Nanobody variants against arsenate reductase

The target, arsenate reductase: MGEYVLYHNPRCSKSRAALALLQARGIEPRVVQYLDTPPDAATLHHVVAALGKPARALLRTGEEEYAALGLADPGLDDARVIAAMAAHPRLIERPILVRGERAVIGRPPERVLELLDRVD

The starting nanobody: QVQLQESGGGLVQPGGSLRLSCAASGFSISNYILSWVRQAPGEGREWVSTINGEGTYTYYADSVKGRFTIARDNVKNTLYLLMDSLKSDDTAVYYCARYDPDLEGYKYWGQGTQVTVSS

This is the structural model for those sequences.
């Protein structure tokens, strides 16, 4: 089981903070270190759909591959952007928390709490 | 139990149109991301289109963009693929599917519906 899947980079402070926030609430997500085990295009299509945003919302624009692949072109469709991220996982923004059909980018890290059940 | 059942395939000439349906049972589609995937003879499965749970975002493979439209009818609990300007390269079995991020794969599939585009 893993109601929660966290796309994680242990060298990223925001990614570490997001994991800690989940653990503090008793949640142990399935951790995917996406630089070591890159998500394929099918997975990224789901993640993008779960975010409810254009695929480019996941792009790290400061990466060398962003410029080299011409990803600044606003005419690129989502399928092309997703293929680029699948081939070059450094392009993928982190952390990403997925809970079934919904996802958030944990920037700031506290956004991961939006997917948890409400507690009064 | 979750079930998906495709229909609406058939033989059509190039330039023709078809509407595929995917009837869902065992769950309400209203909150689920759903996809169309196709498989041509001797080929692997190729992602075609995805719609998010709310229906506010639709995503298409380059090969079908501008020709295919994914749609959902939450009242009828049915997913659609409207296919226009069909080409011989569109010949395939078409599946509707629900992805499971935990398994990193499509967990629920229909039986598929054959689309054949030939003159």
């Amino acid at each position: 089981m893993g109601e929660y899947v966290l796309y994680h980079n242990p060298r990223c402070s925001k990614s570490r903070a997001a994991l800690a926030l989940l653990q503090a609430r008793g949640i142990e997500p399935r951790v995917v270190q996406y630089l070591d085990t890159p998500p394929d295009a099918a997975t990224l299509h789901h993640v993008v759909a779960a975010l409810g945003k254009p695929a480019r919302a996941l792009l790290r624009t400061g990466e060398e591959e962003y410029a080299a692949l011409g990803l600044a072109d606003p005419g690129l469709d989502d399928a092309r952007v997703i293929a680029a991220m699948a081939a070059h996982p450094r392009l993928i923004e982190r952390p990403i928390l997925v809970r079934g059909e919904r996802a958030v980018i944990g920037r700031p890290p506290e956004r991961v709490l939006e997917l948890l059940d409400r507690v009064d | 139990q979750v079930q998906l059942q495709e229909s609406g395939g058939g033989l059509v000439q190039p330039g023709g149109s078809l509407r595929l349906s995917c009837a869902a049972s065992g769950f309400s589609i209203s909150n689920y991301i759903l996809s169309w995937v196709r498989q041509a003879p001797g080929e692997g499965r190729e992602w075609v289109s995805t719609i998010n749970g709310e229906g506010t975002y639709t995503y298409y493979a380059d090969s079908v963009k501008g020709r295919f439209t994914i749609a959902r009818d939450n009242v009828k609990n049915t997913l659609y693929l409207l296919m226009d300007s069909l080409k011989s390269d569109d010949t395939a079995v078409y599946y509707c599917a629900r992805y499971d991020p935990d398994l990193e794969g499509y967990k629920y599939w229909g039986q598929g519906t054959q689309v054949t585009v030939s003159s």

The site centres on the target helix from Ala42 to Ala50. On one side lie the target's Gly52–Pro54 loop and Asp77–Ile82 stretch; on the other, its strand residues Val5, Arg30 and Val98 and the loop bearing Glu101. Numbering is sequential along each chain, without an antibody scheme.

All structures and binding effects here are computed, and nothing has been measured. Each round makes one or two swaps in the parent, the best nanobody so far.

1. What happens if we change aspartate 102 to asparagine in CDR3? Predicted affinity is higher, and this variant becomes the parent. Asp102 touches target Gly2 and forms a salt bridge and a backbone hydrogen bond with target Arg30. Neutral Asn102 only brushes that region, so the contacts do not explain the gain.

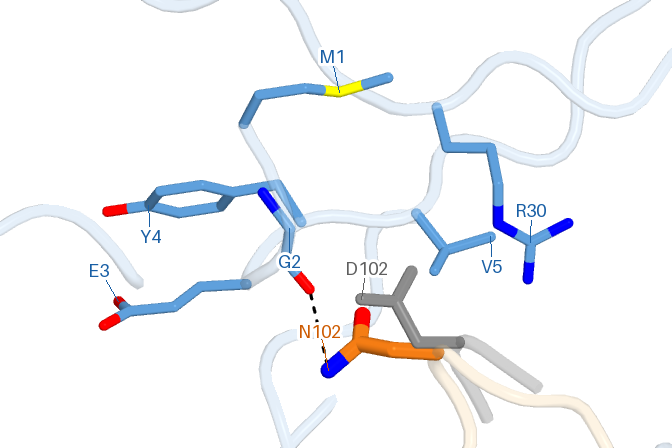
Aspartate 102 (gray) to asparagine (orange), with target Met1 through Val5 and Arg30 in blue. The close-ups each come from a single predicted structure, whose polar contacts are dashed; the description keeps to bonds found in a majority of the models.

2. Does changing tyrosine 57 to phenylalanine in CDR2 matter? Predicted affinity is essentially unchanged, so the parent stays. Both rings rest against target Gly52, Lys53 and Pro54, which suggests that the hydroxyl adds little here.

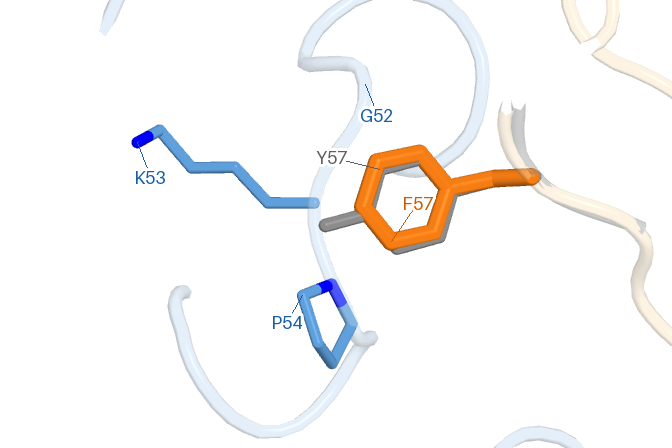
Tyrosine 57 to phenylalanine, beside target Gly52, Lys53 and Pro54.

3. What about asparagine 52 to serine in CDR2, with tyrosine 106 to arginine in CDR3? The predicted effect is strongly negative. In the parent, Asn52 sits against target Ala49 and Tyr106 grazes target Ala42. The variant cannot be placed reliably on the target, and we cannot tell which swap is responsible.

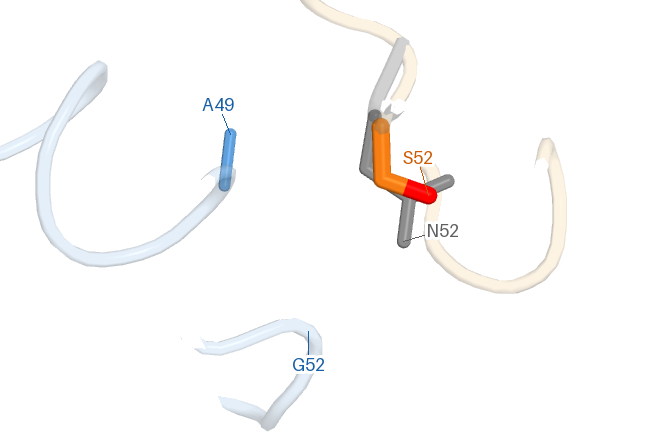
Asparagine 52 to serine, near target Ala49 and Gly52.

4. How does asparagine 52 to valine fare alone? Predicted affinity is much lower. The nanobody binds in a different modelled orientation, with Val52 against target His45 instead of Ala49. A branched, nonpolar side chain may fit poorly where the amide sat.

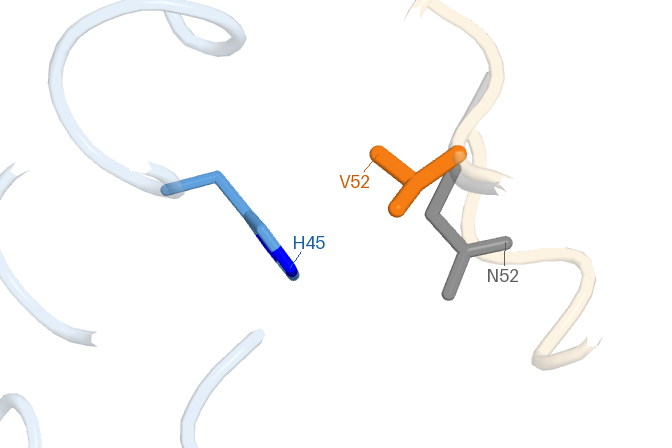
Asparagine 52 to valine, with target His45 and the old binder laid onto the new pose.

5. Suppose we pair tyrosine 32 to histidine in CDR1 with threonine 50 to phenylalanine in CDR2? The pair has a large negative predicted effect. The parent's Tyr32 lies against target Glu101, and its Thr50 just reaches target Ala49. No dependable complex emerges for the variant, so crowding by the new phenyl ring is only a guess.

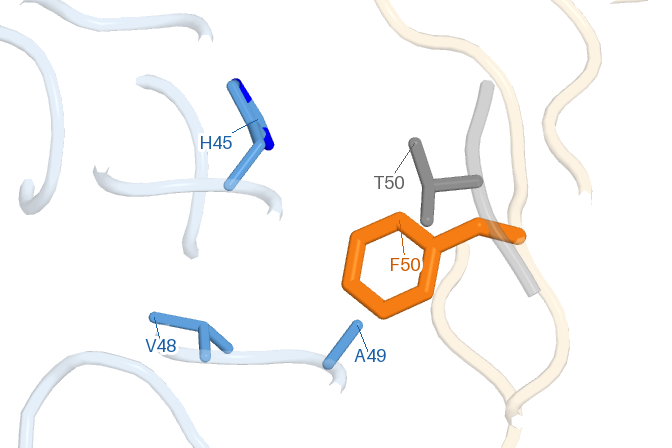
Threonine 50 to phenylalanine, near target His45, Val48 and Ala49.

6. And tyrosine 32 to histidine by itself? Predicted affinity is far lower, so this swap needs no partner to do harm. His32 still touches target Glu101 and even adds a hydrogen bond to it. The contacts do not account for the loss, though tyrosine's larger ring may matter.

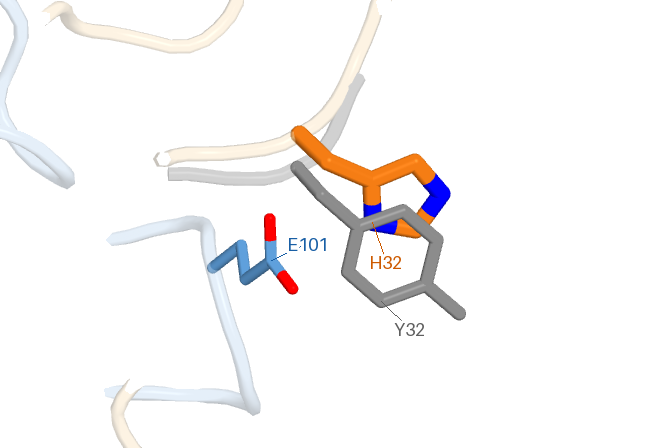
Tyrosine 32 to histidine, beside target Glu101.

7. What does asparagine 52 to histidine do in CDR2? It sharply lowers predicted affinity. His52 keeps the contact with target Ala49 and adds hydrogen bonds to the backbone of target Ala49 and Glu101. Such bonds replace bonds to water, and they may not repay the cost of fitting a ring here.

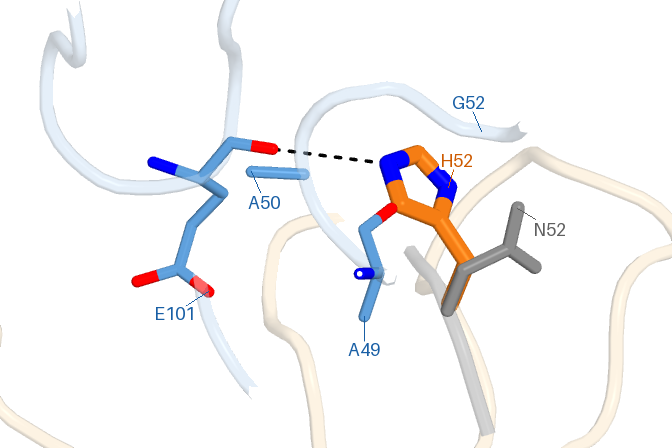
Asparagine 52 to histidine, with target Ala49, Ala50, Gly52 and Glu101.

8. What follows from threonine 50 to histidine in CDR2 plus tyrosine 99 to histidine in CDR3? Predicted affinity falls far below the parent's. Thr50 only skims target Ala49, whereas Tyr99 covers target Ala42, Thr43 and His46 and hydrogen-bonds to Thr43. Losing that fit could be costly, but the variant's position is uncertain and neither swap is isolated.

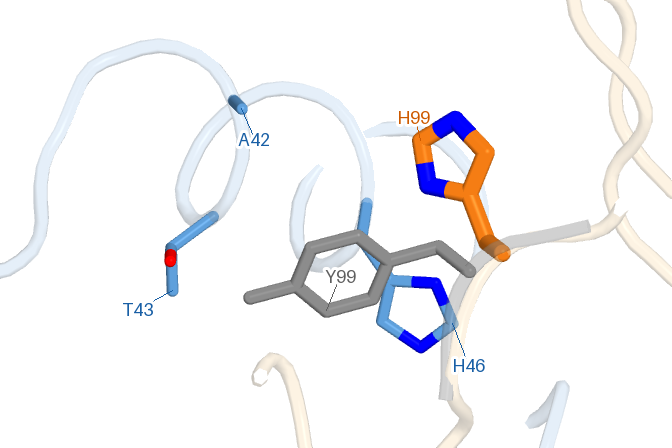
Tyrosine 99 to histidine, near target Ala42, Thr43 and His46.

9. How about asparagine 52 to glutamine in CDR2, with tyrosine 106 to asparagine in CDR3? The predicted effect is heavily negative. One swap lengthens the amide side chain beside target Ala49, and the other removes a ring near target Ala42. Without a trustworthy model of the complex, the cause stays open.

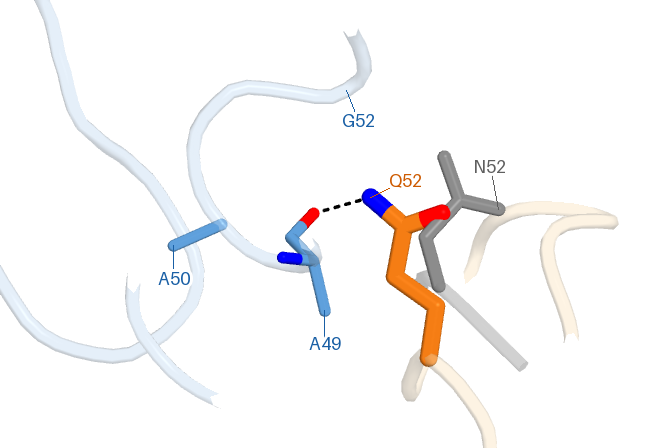
Asparagine 52 to glutamine, near target Ala49, Ala50 and Gly52.

10. What if we combine threonine 58 to serine in CDR2 with proline 101 to isoleucine in CDR3? The predicted effect is positive, and both swaps enter the parent. Ser58 lightly touches target Asp78, where Thr58 has no lasting contact. Ile101 retains proline's contacts with target His46 and Val98 and the backbone hydrogen bond to target Arg30, while trading target Gly100 for Val5. Meanwhile, binder Glu104 stops packing against that arginine. Isoleucine plausibly suits the nonpolar valines, although the credit belongs to the pair.

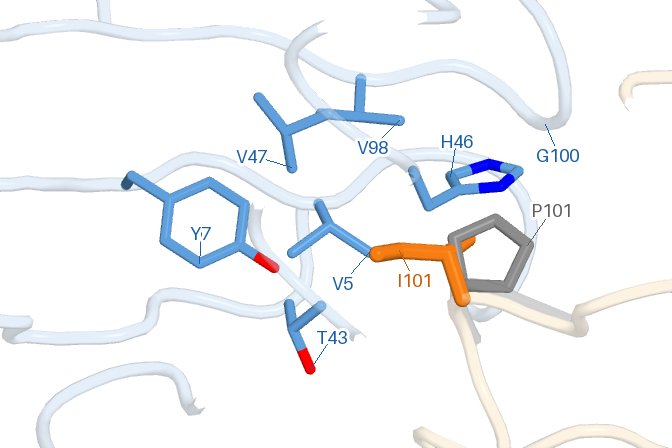
Proline 101 to isoleucine, among target Val5, His46, Val98 and Gly100.

11. Where do tyrosine 57 to phenylalanine and tyrosine 59 to phenylalanine, both in CDR2, take us? To higher predicted affinity, and both are carried forward. Phe57 adds target Val48 to its contacts along the target's Gly52–Pro54 loop. Phe59 gives up tyrosine's hydrogen bonds to the backbone of target Val48 and Lys53, stays against Val48, Ala49 and Asp78, and gains His45 and Ile82. Broader packing may outweigh the lost bonds. Round 2 hints that position 59 matters more, but it has a different parent.

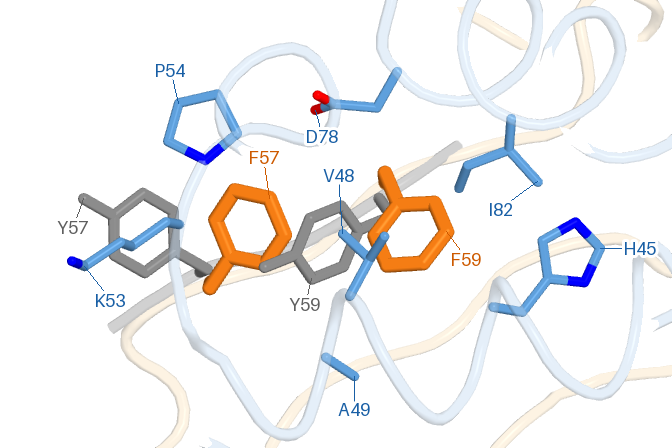
Tyrosines 57 and 59 to phenylalanine, with target His45, Val48, Ala49, Pro54, Asp78 and Ile82.

12. What comes of asparagine 31 to leucine in CDR1 with tyrosine 99 to valine in CDR3? Much lower predicted affinity, with no reliable binding arrangement. The parent's Asn31 hardly reaches target Glu101. Valine lacks both the ring that Tyr99 lays on the target helix and the hydroxyl for target Thr43, though either swap could contribute.

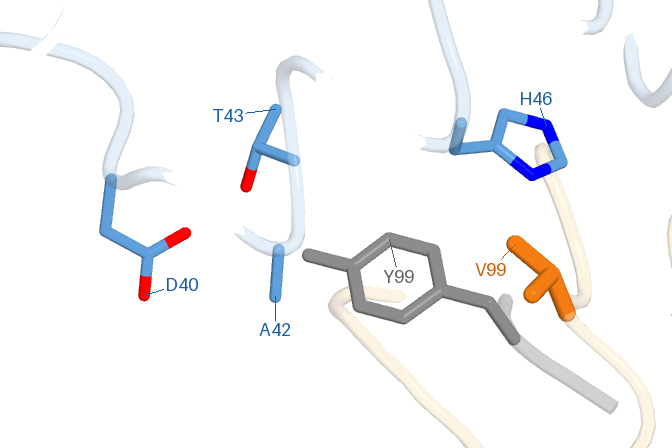
Tyrosine 99 to valine, laid onto the earlier design's pose, near target Ala42, Thr43 and His46.

13. What does tyrosine 99 to asparagine do alone? Its predicted effect is large and negative, and the nanobody's placement becomes uncertain. This time position 99 is isolated. Asparagine can form hydrogen bonds, but it is probably too short to replace a ring spanning target Ala42, Thr43 and His46.

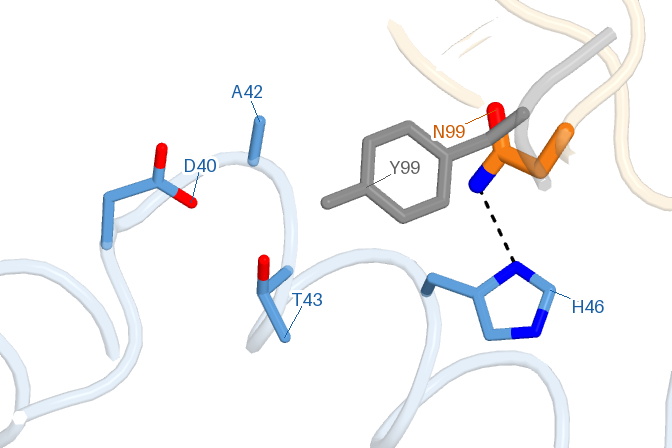
Tyrosine 99 to asparagine, near target Asp40, Ala42, Thr43 and His46.

14. How does CDR2 respond if we change asparagine 52 to tryptophan? Predicted affinity drops steeply. No convincing complex forms in the model, and the bulky indole may not fit beside target Ala49. Since valine and histidine also fare badly, the position seems to favor asparagine's particular size, shape and polarity.

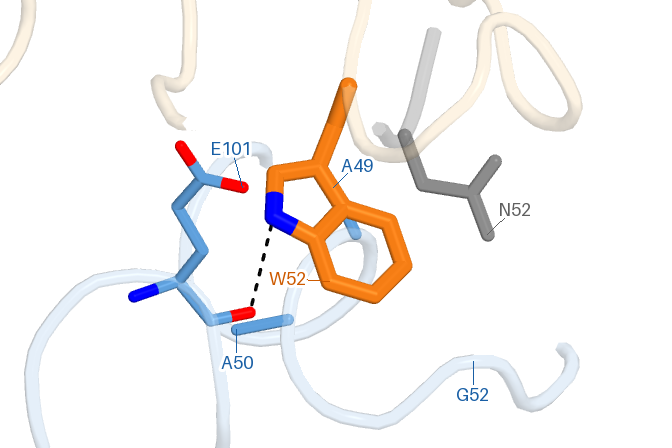
Asparagine 52 to tryptophan, near target Ala49, Ala50, Gly52 and Glu101.

15. What about phenylalanine 57 to leucine in CDR2 with glutamate 104 to serine in CDR3? Together they leave predicted affinity far lower. Leu57 keeps target Gly52 and Lys53 but loses Val48 and Pro54, while binder Phe59 loses target His45 and Ile82. Ser104 cannot form glutamate's salt bridge with target Arg30. Lost packing and lost charge pairing may both count.

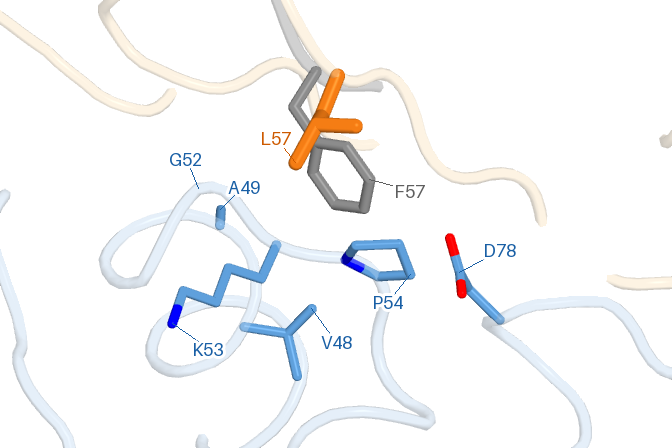
Phenylalanine 57 to leucine, beside target Val48, Gly52, Lys53 and Pro54.

16. Suppose CDR3 takes both tyrosine 99 to arginine and glutamate 104 to aspartate? The predicted effect is severely negative. A flexible, charged chain replaces the ring on the target helix, and the acid paired with target Arg30 is shortened. The new contacts are too uncertain to read, although round 13 makes position 99 a suspect.

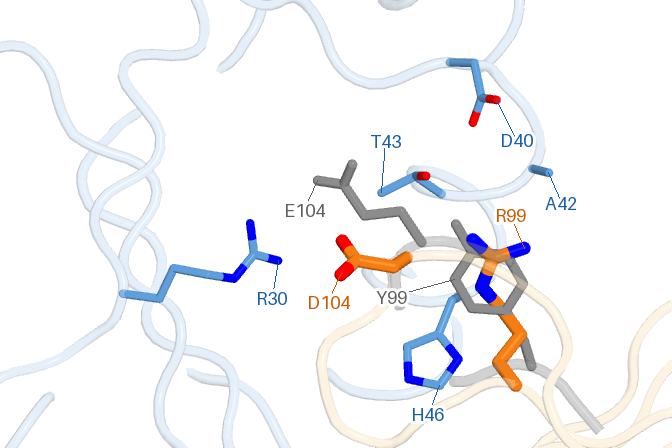
Tyrosine 99 to arginine and glutamate 104 to aspartate, with target Arg30, Asp40, Ala42, Thr43 and His46.

17. How do tyrosine 32 to isoleucine in CDR1 and phenylalanine 57 to arginine in CDR2 fare? Predicted affinity is much lower. Ile32 nearly loses touch with target Glu101. Arg57 gives up target Val48 and Gly52 but forms a salt bridge with target Asp78, and binder Arg98 forms another with target Glu101. The binder's Trp47 and Asp62 also lose packing against target Ala79 and Arg80, respectively. The new charge pairs apparently cannot make up for the poorer fit.

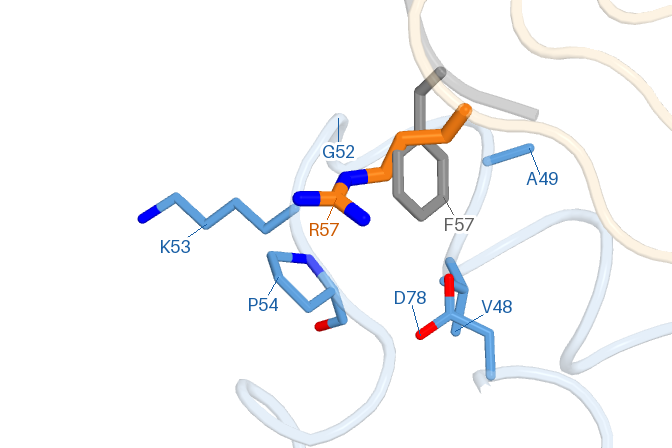
Phenylalanine 57 to arginine, with target Val48, Gly52, Lys53, Pro54 and Asp78.

18. And tyrosine 32 to leucine in CDR1 with phenylalanine 59 to arginine in CDR2? The predicted effect is strongly negative. Leu32 still touches target Glu101. Arg59 hydrogen-bonds to target His45 but loses Val48, Ala49 and Ile82. Elsewhere, binder Arg98 and Asn102 gain polar contacts, while binder Ile33, Trp47 and Asn52 lose some packing. A charge probably suits this largely nonpolar patch poorly, but the leucine may share the blame.

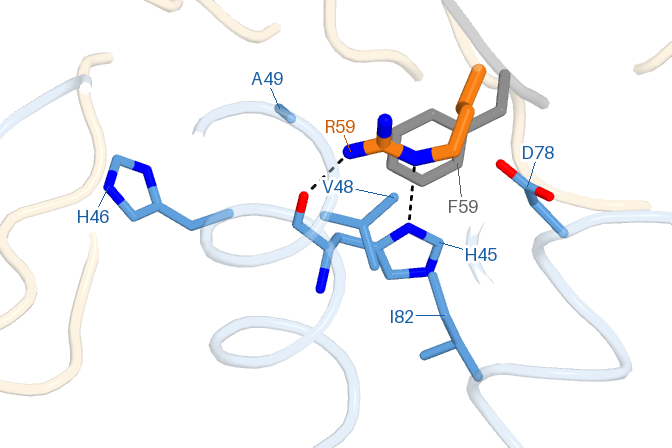
Phenylalanine 59 to arginine, among target His45, Val48, Ala49, Asp78 and Ile82.

19. What happens with isoleucine 33 to serine in CDR1 and glutamate 104 to aspartate in CDR3? Predicted affinity is far lower. Ser33 keeps the backbone hydrogen bond to target Glu101 and adds hydrogen bonds to target His46 and Glu101, but isoleucine's packing against those two and target Ala49 and Ala50 disappears. Binder Ile101 also shifts from target Val5 to Gly100. Asp104 preserves the salt bridge with target Arg30, so position 33 is the likelier cause, though it is not tested alone.

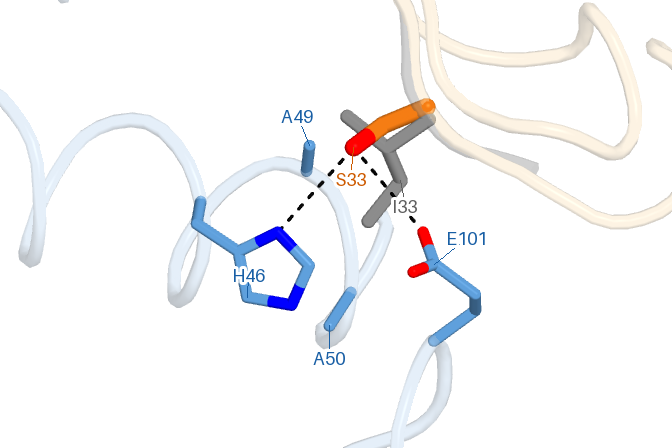
Isoleucine 33 to serine, beside target His46, Ala49, Ala50 and Glu101.

The best design is the parent from round 11, with a confidently modelled interface and far higher predicted affinity than the start. It carries tyrosine 57 to phenylalanine, threonine 58 to serine, tyrosine 59 to phenylalanine, proline 101 to isoleucine and aspartate 102 to asparagine.

Its sequence: QVQLQESGGGLVQPGGSLRLSCAASGFSISNYILSWVRQAPGEGREWVSTINGEGTFSFYADSVKGRFTIARDNVKNTLYLLMDSLKSDDTAVYYCARYDINLEGYKYWGQGTQVTVSS

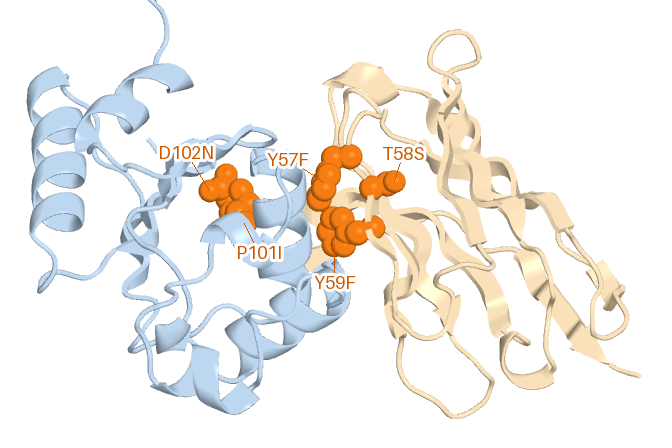
The final complex, with the target pale blue, the binder pale orange and the side chains that differ from the start as orange spheres.

So what does this target want from a binder? The predictions favor close, largely nonpolar packing along its Ala42–Ala50 helix and the surfaces beside it. On the binder, that means isoleucine at 33, tyrosine at 99, and aromatic rings at 57 and 59, best as a pair of phenylalanines. Ile101, favored together with Ser58, extends the packing to target Val5 and Val98. The predictions also favor keeping binder Tyr32 against target Glu101 and the compact amide of binder Asn52 against target Ala49.

Around this core, binder Asp62, Lys65 and Glu104 pair with target Arg80, Asp77 and Arg30, respectively, although no round isolates their worth. At binder position 102, a neutral amide is preferred to the acid. The predictions argue against replacing binder Tyr32, Asn52 or Tyr99 and, on the evidence of paired swaps, against serine at 33, leucine at 57, or arginine at 57 or 59. Above all, they discourage giving up a close fit to gain a hydrogen bond or salt bridge.